Side-chain swaps in a nanobody against a DUF2202 protein

The target was a DUF2202 domain-containing protein from Thermococcaceae.

Target sequence: MDMVLQLIEKYNLTDPVEGKGIGEFSNPEIQALYNQLVARGEESEIEALKVGALIEEIDIKDLEEWLSKVDNEDIKIVFENLMEGSKNHLRAFTKVLANNYGVKYSPQVLSEEEYQSIVGN

Starting nanobody, numbered sequentially along the chain: QVQLVQSGGGLVQAGGSLRLSCAASVRLNRILLMGWYRQAPGKQRELVADILKDGSTFYADSGKGRFTISRDNAKNTVYLQMNRLKPEDTAVYYCHATRVGLHFSSAWGQGTQVTVSS

Backbone model:
Amino acid sequence: MDMVLQLIEKYNLTDPVEGKGIGEFSNPEIQALYNQLVARGEESEIEALKVGALIEEIDIKDLEEWLSKVDNEDIKIVFENLMEGSKNHLRAFTKVLANNYGVKYSPQVLSEEEYQSIVGN
Amino acid sequence: QVQLVQSGGGLVQAGGSLRLSCAASVRLNRILLMGWYRQAPGKQRELVADILKDGSTFYADSGKGRFTISRDNAKNTVYLQMNRLKPEDTAVYYCHATRVGLHFSSAWGQGTQVTVSS
């Protein structure tokens, strides 16, 4: 998670939870997956951006599932804000990949349709 | 539930090569991340190499330059080619997969002993 925070700071992005980790709402298997991905991101900025984008896809998918189950309105608002923040980060990371490195990101977790609805705007 | 069945391994002299195989019970395009870990006696399990759904690979320093991870989508199998083996590569090697689907989940293979004699 520190790698995603470093990208947020480097590209001056908004963190809607003011530093609260996305992993605070993730299940243990997603947390283990994040740990596996972090080492990949340390090899280069291109790899860090790709890992950041993938983590945001995972977060969006996890939040969609949580939002389908949550009845508490205050918690629902928090999850909606986290999901919008993750969408903003996904847009920013993929834009930096394209503009600064000429790398087209392809979704690995989100469907192509869902991905385009987020980044195509 | 994903099941992973490993094959390969065994005893080899230093400088030799082995190829480990890991067959998945589902199509590989349903697996986000698949890779190899190893555990030597008295040590913690450590990552060796992994491969993402998009085909990008990652290697831990211990095997970088000597080990190659690859996959065959038609056979639903991931391979670890290990060259120039050293006695310190002796360990039980485990295949691991993280699946994308309705829920994120993971599975481990049964383990394969690799023994490198000097």

Every structure and binding outcome here was a computational prediction, and none came from an assay.

1. We began with glycine in place of the binder's Ser105, a CDR3 residue with no lasting hold on the target. With glycine introduced, the predicted affinity held steady. Gly105 only grazed the target's Glu29, and the binder's His103 lost a hydrogen bond to Glu65. The serine side chain apparently contributed little, and the starting sequence remained the template for further swaps.

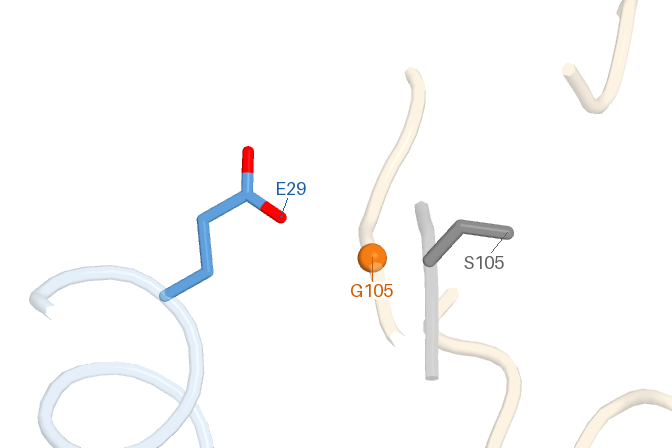
Glycine in place of Ser105 near Glu29, with the old side chain gray, the new one orange and target residues blue. Dashes in these pictures mark polar contacts in a single prediction; the text goes by what most predictions agree on, which may be fewer bonds.

2. Next came asparagine in place of Leu32, in CDR1, where the leucine rested against the target's Leu54 and Val109. All told, this variant was predicted to bind far more weakly, and we kept the template. No reliable pose emerged, so we had no new contacts to inspect. A polar amide was probably a poor partner for those two hydrophobic side chains.

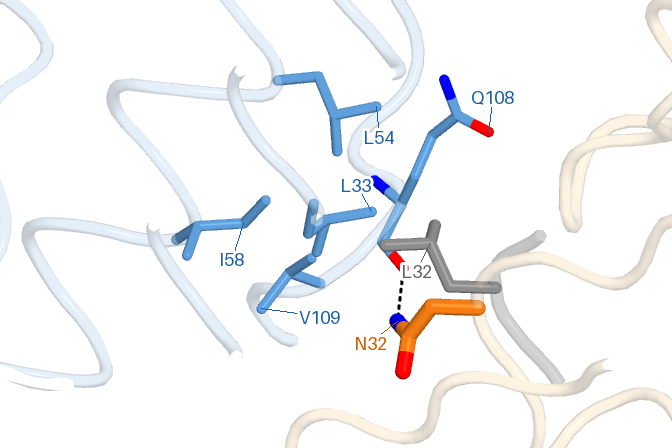
Asparagine in place of Leu32, with target residues including Leu54 and Val109.

3. In CDR2, we tried tryptophan in place of Leu52, which lay against the target's Arg40 and Leu54. The swap seemed to hurt predicted binding badly and was dropped. Again the binder could not be placed with confidence. The large indole ring may have needed more room than this site offered.

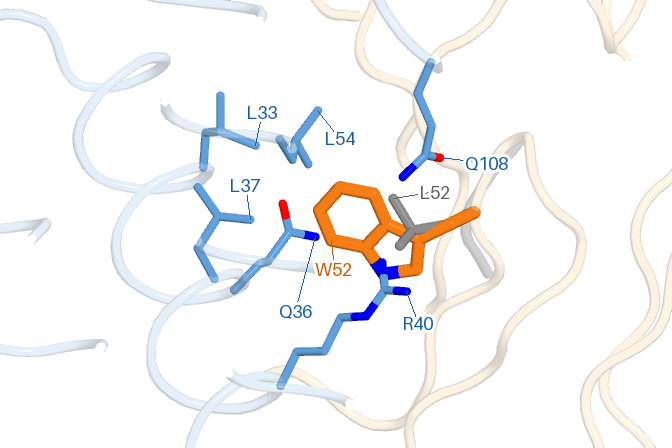
Tryptophan in place of Leu52, with target residues including Arg40 and Leu54.

4. This design had asparagine in place of the binder's Asp54, which leaned on Gln108 in a target loop and hydrogen-bonded to it through both backbone and side chain. With asparagine introduced, the modelled affinity was about the same, so the template stood. Asn54 kept the packing and the backbone bond but not the side-chain bond. The binder also lost hydrogen bonds from the Asp50 backbone to Arg40 and from His103 to Glu65. The negative charge at position 54 looked dispensable.

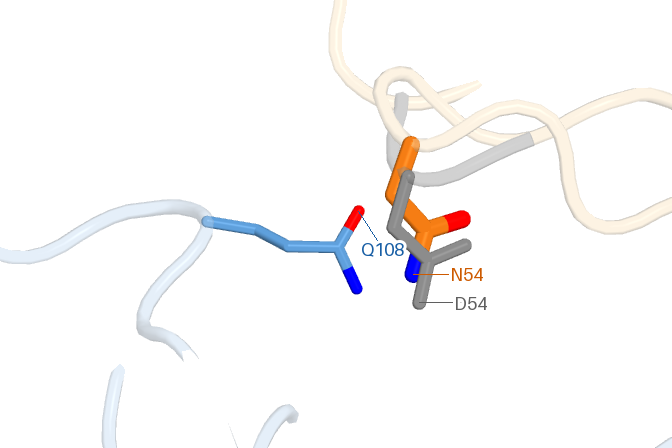
Asparagine in place of Asp54, beside the target's Gln108.

5. Further along CDR2 came isoleucine in place of Phe58, whose ring covered Ala39, Arg40 and Glu43 on a target helix. This variant was predicted to bind more weakly and was set aside. Ile58 reached only Arg40, and the binder's Asp50 lost its backbone bond to that arginine. A broad, flat ring probably spanned the helix surface better than a compact, branched side chain.

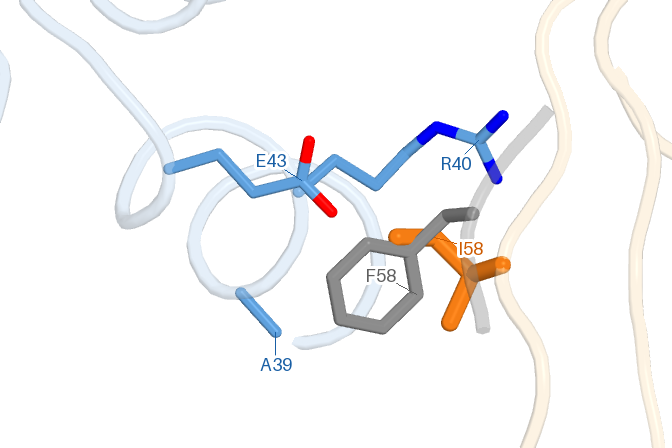
Isoleucine in place of Phe58, with the target's Ala39, Arg40 and Glu43.

6. Back in CDR1, we tried isoleucine in place of the binder's Leu33, which sat against the target's Gln36. The swap seemed to help predicted binding, and this design became the template. Ile33 still touched Gln36, while the binder's Asp50 gained a hydrogen bond to that glutamine and gave up its backbone bond to Arg40. Moving the branch closer to the backbone may have let the neighboring polar groups pair more favorably.

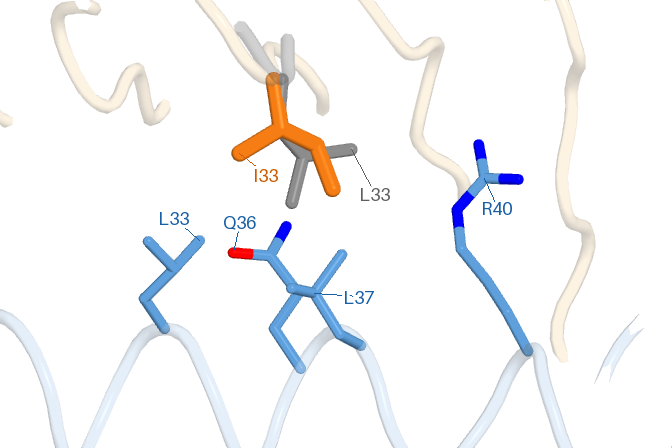
Isoleucine in place of the binder's Leu33, with target residues including Gln36 and Arg40.

7. On the Ile33 template, we revisited asparagine in place of Leu32. The leucine now touched the target's Leu33, Leu54, Ile58 and Val109. With asparagine introduced, the computed affinity fell sharply, and the leucine stayed. As before, there was no trustworthy pose. All of the leucine's partners were aliphatic, so an amide here would likely have shed water without finding hydrogen bonds in return.

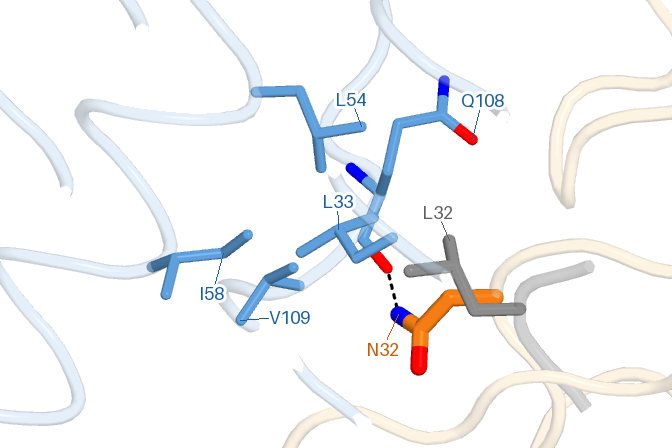
Asparagine in place of Leu32, with the target's Leu33, Leu54, Ile58 and Val109.

8. We then took phenylalanine in place of Leu52, still nestled against the target's Arg40 and Leu54. All told, this variant was predicted to bind much more weakly and was not kept. The ring held both contacts and added Leu37, and the binder's Phe104 reached the target's Leu33. But the salt bridge to Arg40 passed from the binder's Asp50 to its Asp54, and Leu32 came away from the target's Leu33 and Val109. The extra bulk apparently disturbed more valuable contacts than it made.

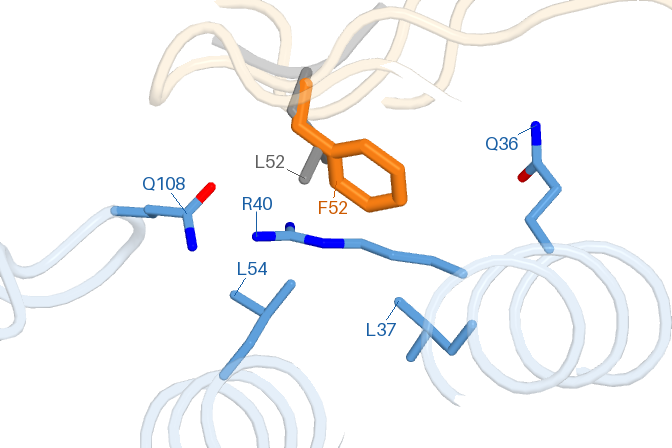
Phenylalanine in place of Leu52, with the target's Leu37, Arg40 and Leu54.

9. At the base of CDR3 came glutamine in place of His96, which only brushed the target's Gln36. This swap appeared to strengthen predicted binding, so it joined Ile33 in the template. Gln96 hydrogen-bonded to Gln36, perhaps because a flexible amide could reach where the ring could not. Further along the loop, the backbones of Leu102 and His103 gained bonds to the target's Glu65, and the His103 side chain gained one to Asp62. The binder lost a hydrogen bond from Ser106 to Glu29 and the contact of Leu32 with the target's Leu33, but CDR3 as a whole seemed better seated.

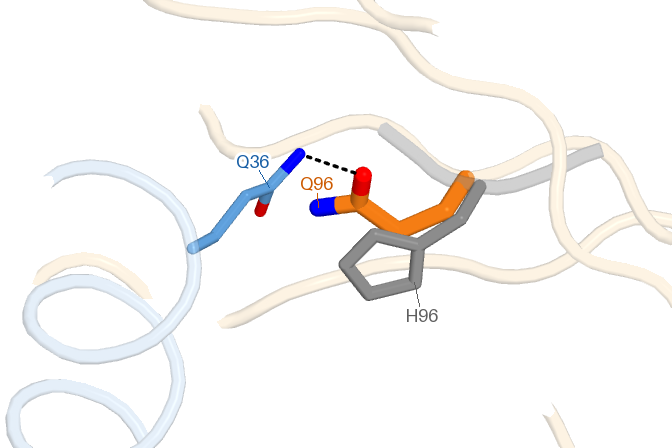
Glutamine in place of His96, with the target's Gln36.

10. Another CDR3 design had glutamine in place of Gly101, which skimmed the target's Lys61 and Glu65. With glutamine introduced, the predicted affinity fell, and we retained the glycine. Gln101 made only a faint contact with Glu65, and the binder's Leu32 regained the target's Leu33. These contacts did not explain the decline, though the loop may have needed glycine's backbone freedom.

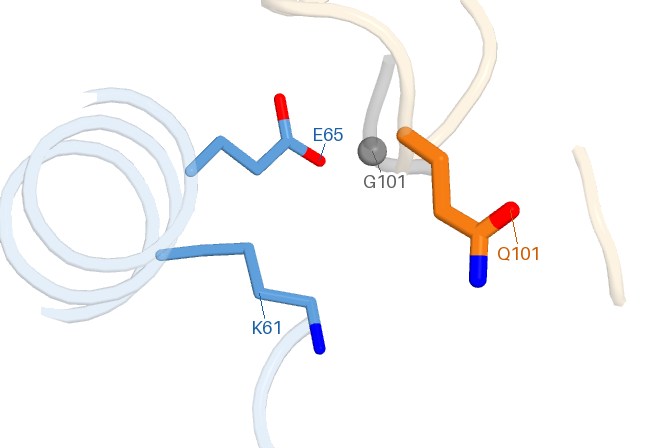
Glutamine in place of Gly101, near the target's Lys61 and Glu65.

11. One residue along, we tried valine in place of Leu102, whose backbone hydrogen-bonded to the target's Glu65. The valine variant was predicted to bind about as well as the template, which stayed unchanged. Val102 made the same bond. Because that contact used the main chain, shortening the side chain probably cost little.

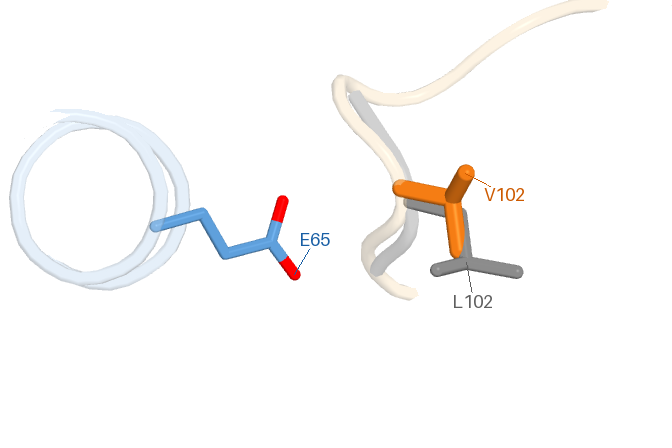
Valine in place of Leu102, with the target's Glu65.

12. We returned to CDR2 with tyrosine in place of Leu52, the neighbor of the target's Arg40 and Leu54. The swap seemed very damaging to modelled binding and was discarded. Tyr52 kept those contacts, added Leu37 and hydrogen-bonded to the backbone of Gln36. The binder's Asp54 picked up a salt bridge to Arg40, and Val100 reached the target's Ile58 as Leu32 left it. Meanwhile, Asp50 lost both its bond to Gln36 and its salt bridge to Arg40. As with phenylalanine, a ring here seemed to crowd Asp50 away from its partners.

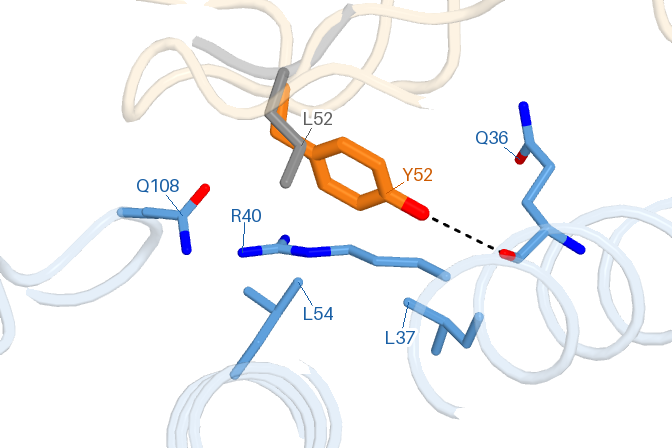
Tyrosine in place of Leu52, with the target's Gln36, Leu37, Arg40 and Leu54.

13. Then came isoleucine in place of His103, in CDR3. The histidine lay against the target's Glu65 and Trp66, bonding to Asp62 and Lys69 through its side chain and to Asn27 and Glu65 through its backbone. With isoleucine introduced, the expected affinity dropped steeply, and the template was kept. Ile103 found no stable partner. The binder also lost the bonds from Gln96 to Gln36 and from Leu102 to Glu65, and Phe104 left the target's Leu33. A branched aliphatic side chain apparently fitted so poorly that much of the loop loosened.

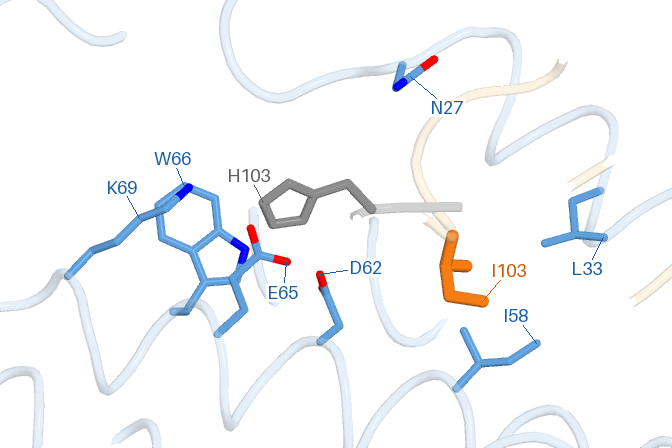
Isoleucine in place of His103, with target residues including Asp62, Glu65, Trp66 and Lys69.

14. In the same loop, we tried leucine in place of Val100, which touched the target's Val109. All told, this variant was predicted to bind much as before and was not carried forward. Leu100 met the same valine and nothing more, suggesting that either side chain was enough for this small hydrophobic contact.

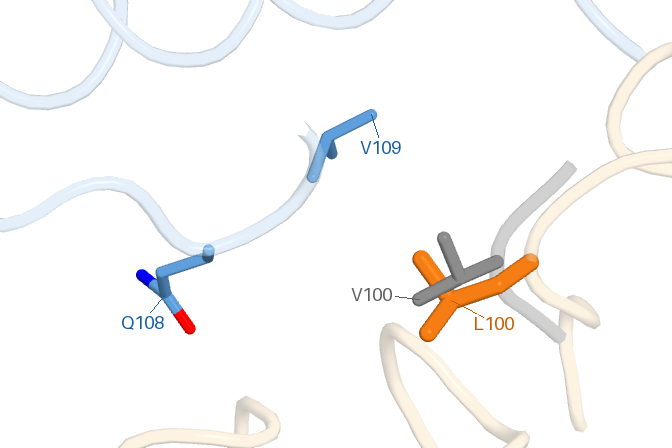
Leucine in place of Val100, with the target's Gln108 and Val109.

15. In CDR1, we tried tyrosine in place of Leu32, which in this template contacted the target's Leu54, Ile58 and Val109. The swap seemed to hurt predicted binding severely, so leucine remained. No dependable pose was found. Taken with asparagine, this suggested a site sensitive to both size and polarity, since tyrosine brought a bulky ring and a hydroxyl.

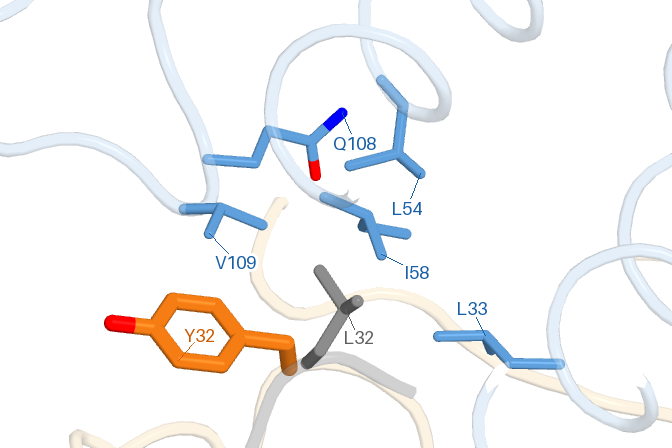
Tyrosine in place of Leu32, with the target's Leu54, Ile58 and Val109.

16. Next we examined phenylalanine in place of His103, with its packing on the target's Glu65 and Trp66 and its bonds to Asn27, Asp62, Glu65 and Lys69. With phenylalanine introduced, the predicted affinity held steady, and the template kept histidine. Phe103 lay against Glu65, Trp66 and Lys69, and of the hydrogen bonds it retained only the backbone one to Glu65. Set beside isoleucine, this suggested that a flat ring mattered more here than histidine's polar atoms.

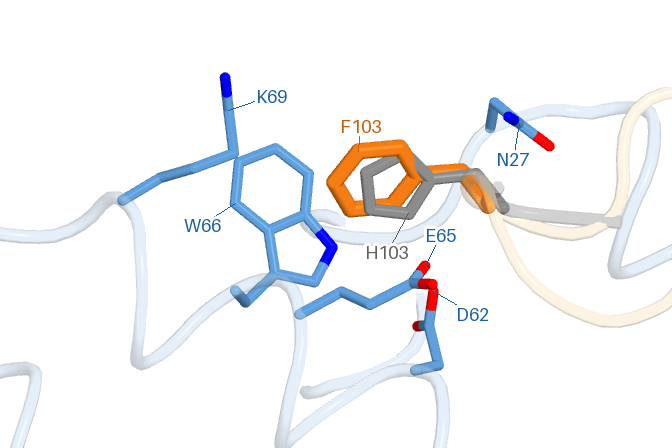
Phenylalanine in place of His103, with target residues including Glu65, Trp66 and Lys69.

17. This design had isoleucine in place of Leu52, again at the contact with the target's Arg40 and Leu54. The variant was predicted to bind more weakly, though the loss was smaller than with the aromatic swaps, and it was not adopted. Ile52 kept Arg40 but no longer reached Leu54. The two isomers were equal in size, so shape probably mattered here as well as bulk.

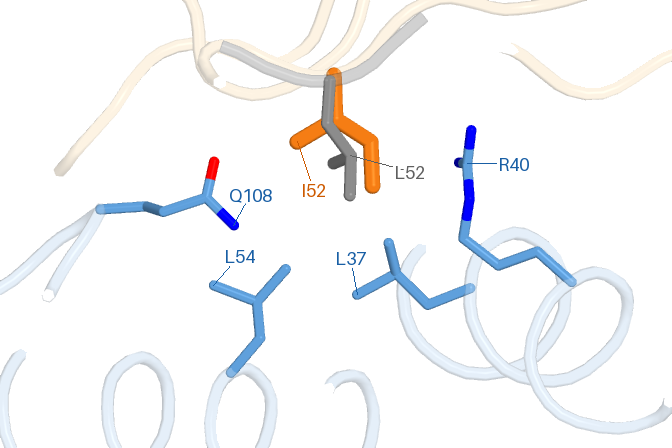
Isoleucine in place of Leu52, with target residues including Arg40 and Leu54.

The best design overall came from step 9, with isoleucine in place of Leu33 and glutamine in place of His96. It was predicted to bind far more strongly than the starting nanobody, and its interface was modelled with confidence.

Final sequence: QVQLVQSGGGLVQAGGSLRLSCAASVRLNRILIMGWYRQAPGKQRELVADILKDGSTFYADSGKGRFTISRDNAKNTVYLQMNRLKPEDTAVYYCQATRVGLHFSSAWGQGTQVTVSS

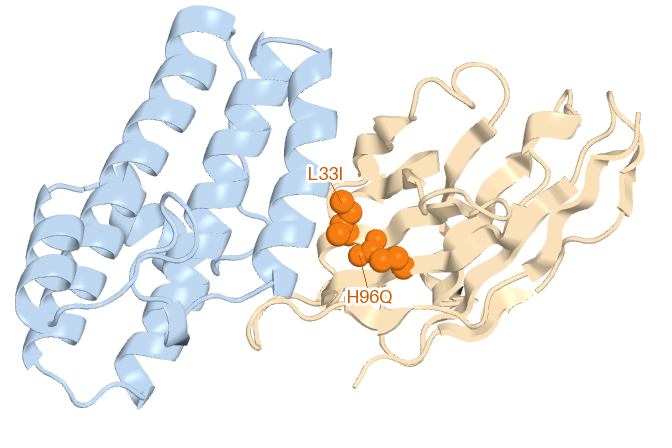
The final complex, with the target pale blue, the binder pale orange and the changed side chains as orange spheres.

So what did this target want? The predictions favored closely fitted leucines at binder positions 32 and 52, both meeting the target's Leu54, with Phe104 covering a broad patch that included the target's Ile30, Leu33, Ile58 and Val109. They favored surrounding the target's Gln36 with Ile33 for packing and with Tyr37, Asp50 and Gln96 for hydrogen bonds. Asp50 also formed a salt bridge with Arg40, and framework Lys64 formed one with Glu43. Flat rings suited binder position 58, over Ala39, Arg40 and Glu43, and position 103, against Glu65 and Trp66.

Conservative swaps at binder positions 54, 100, 102 and 105 made little predicted difference. The predictions argued against asparagine or tyrosine at 32, glutamine for the glycine at 101, and isoleucine at 52, 58 or 103. They also strongly disfavored aromatic rings at 52, where the extra contacts of phenylalanine and tyrosine came with the loss of the Asp50 salt bridge.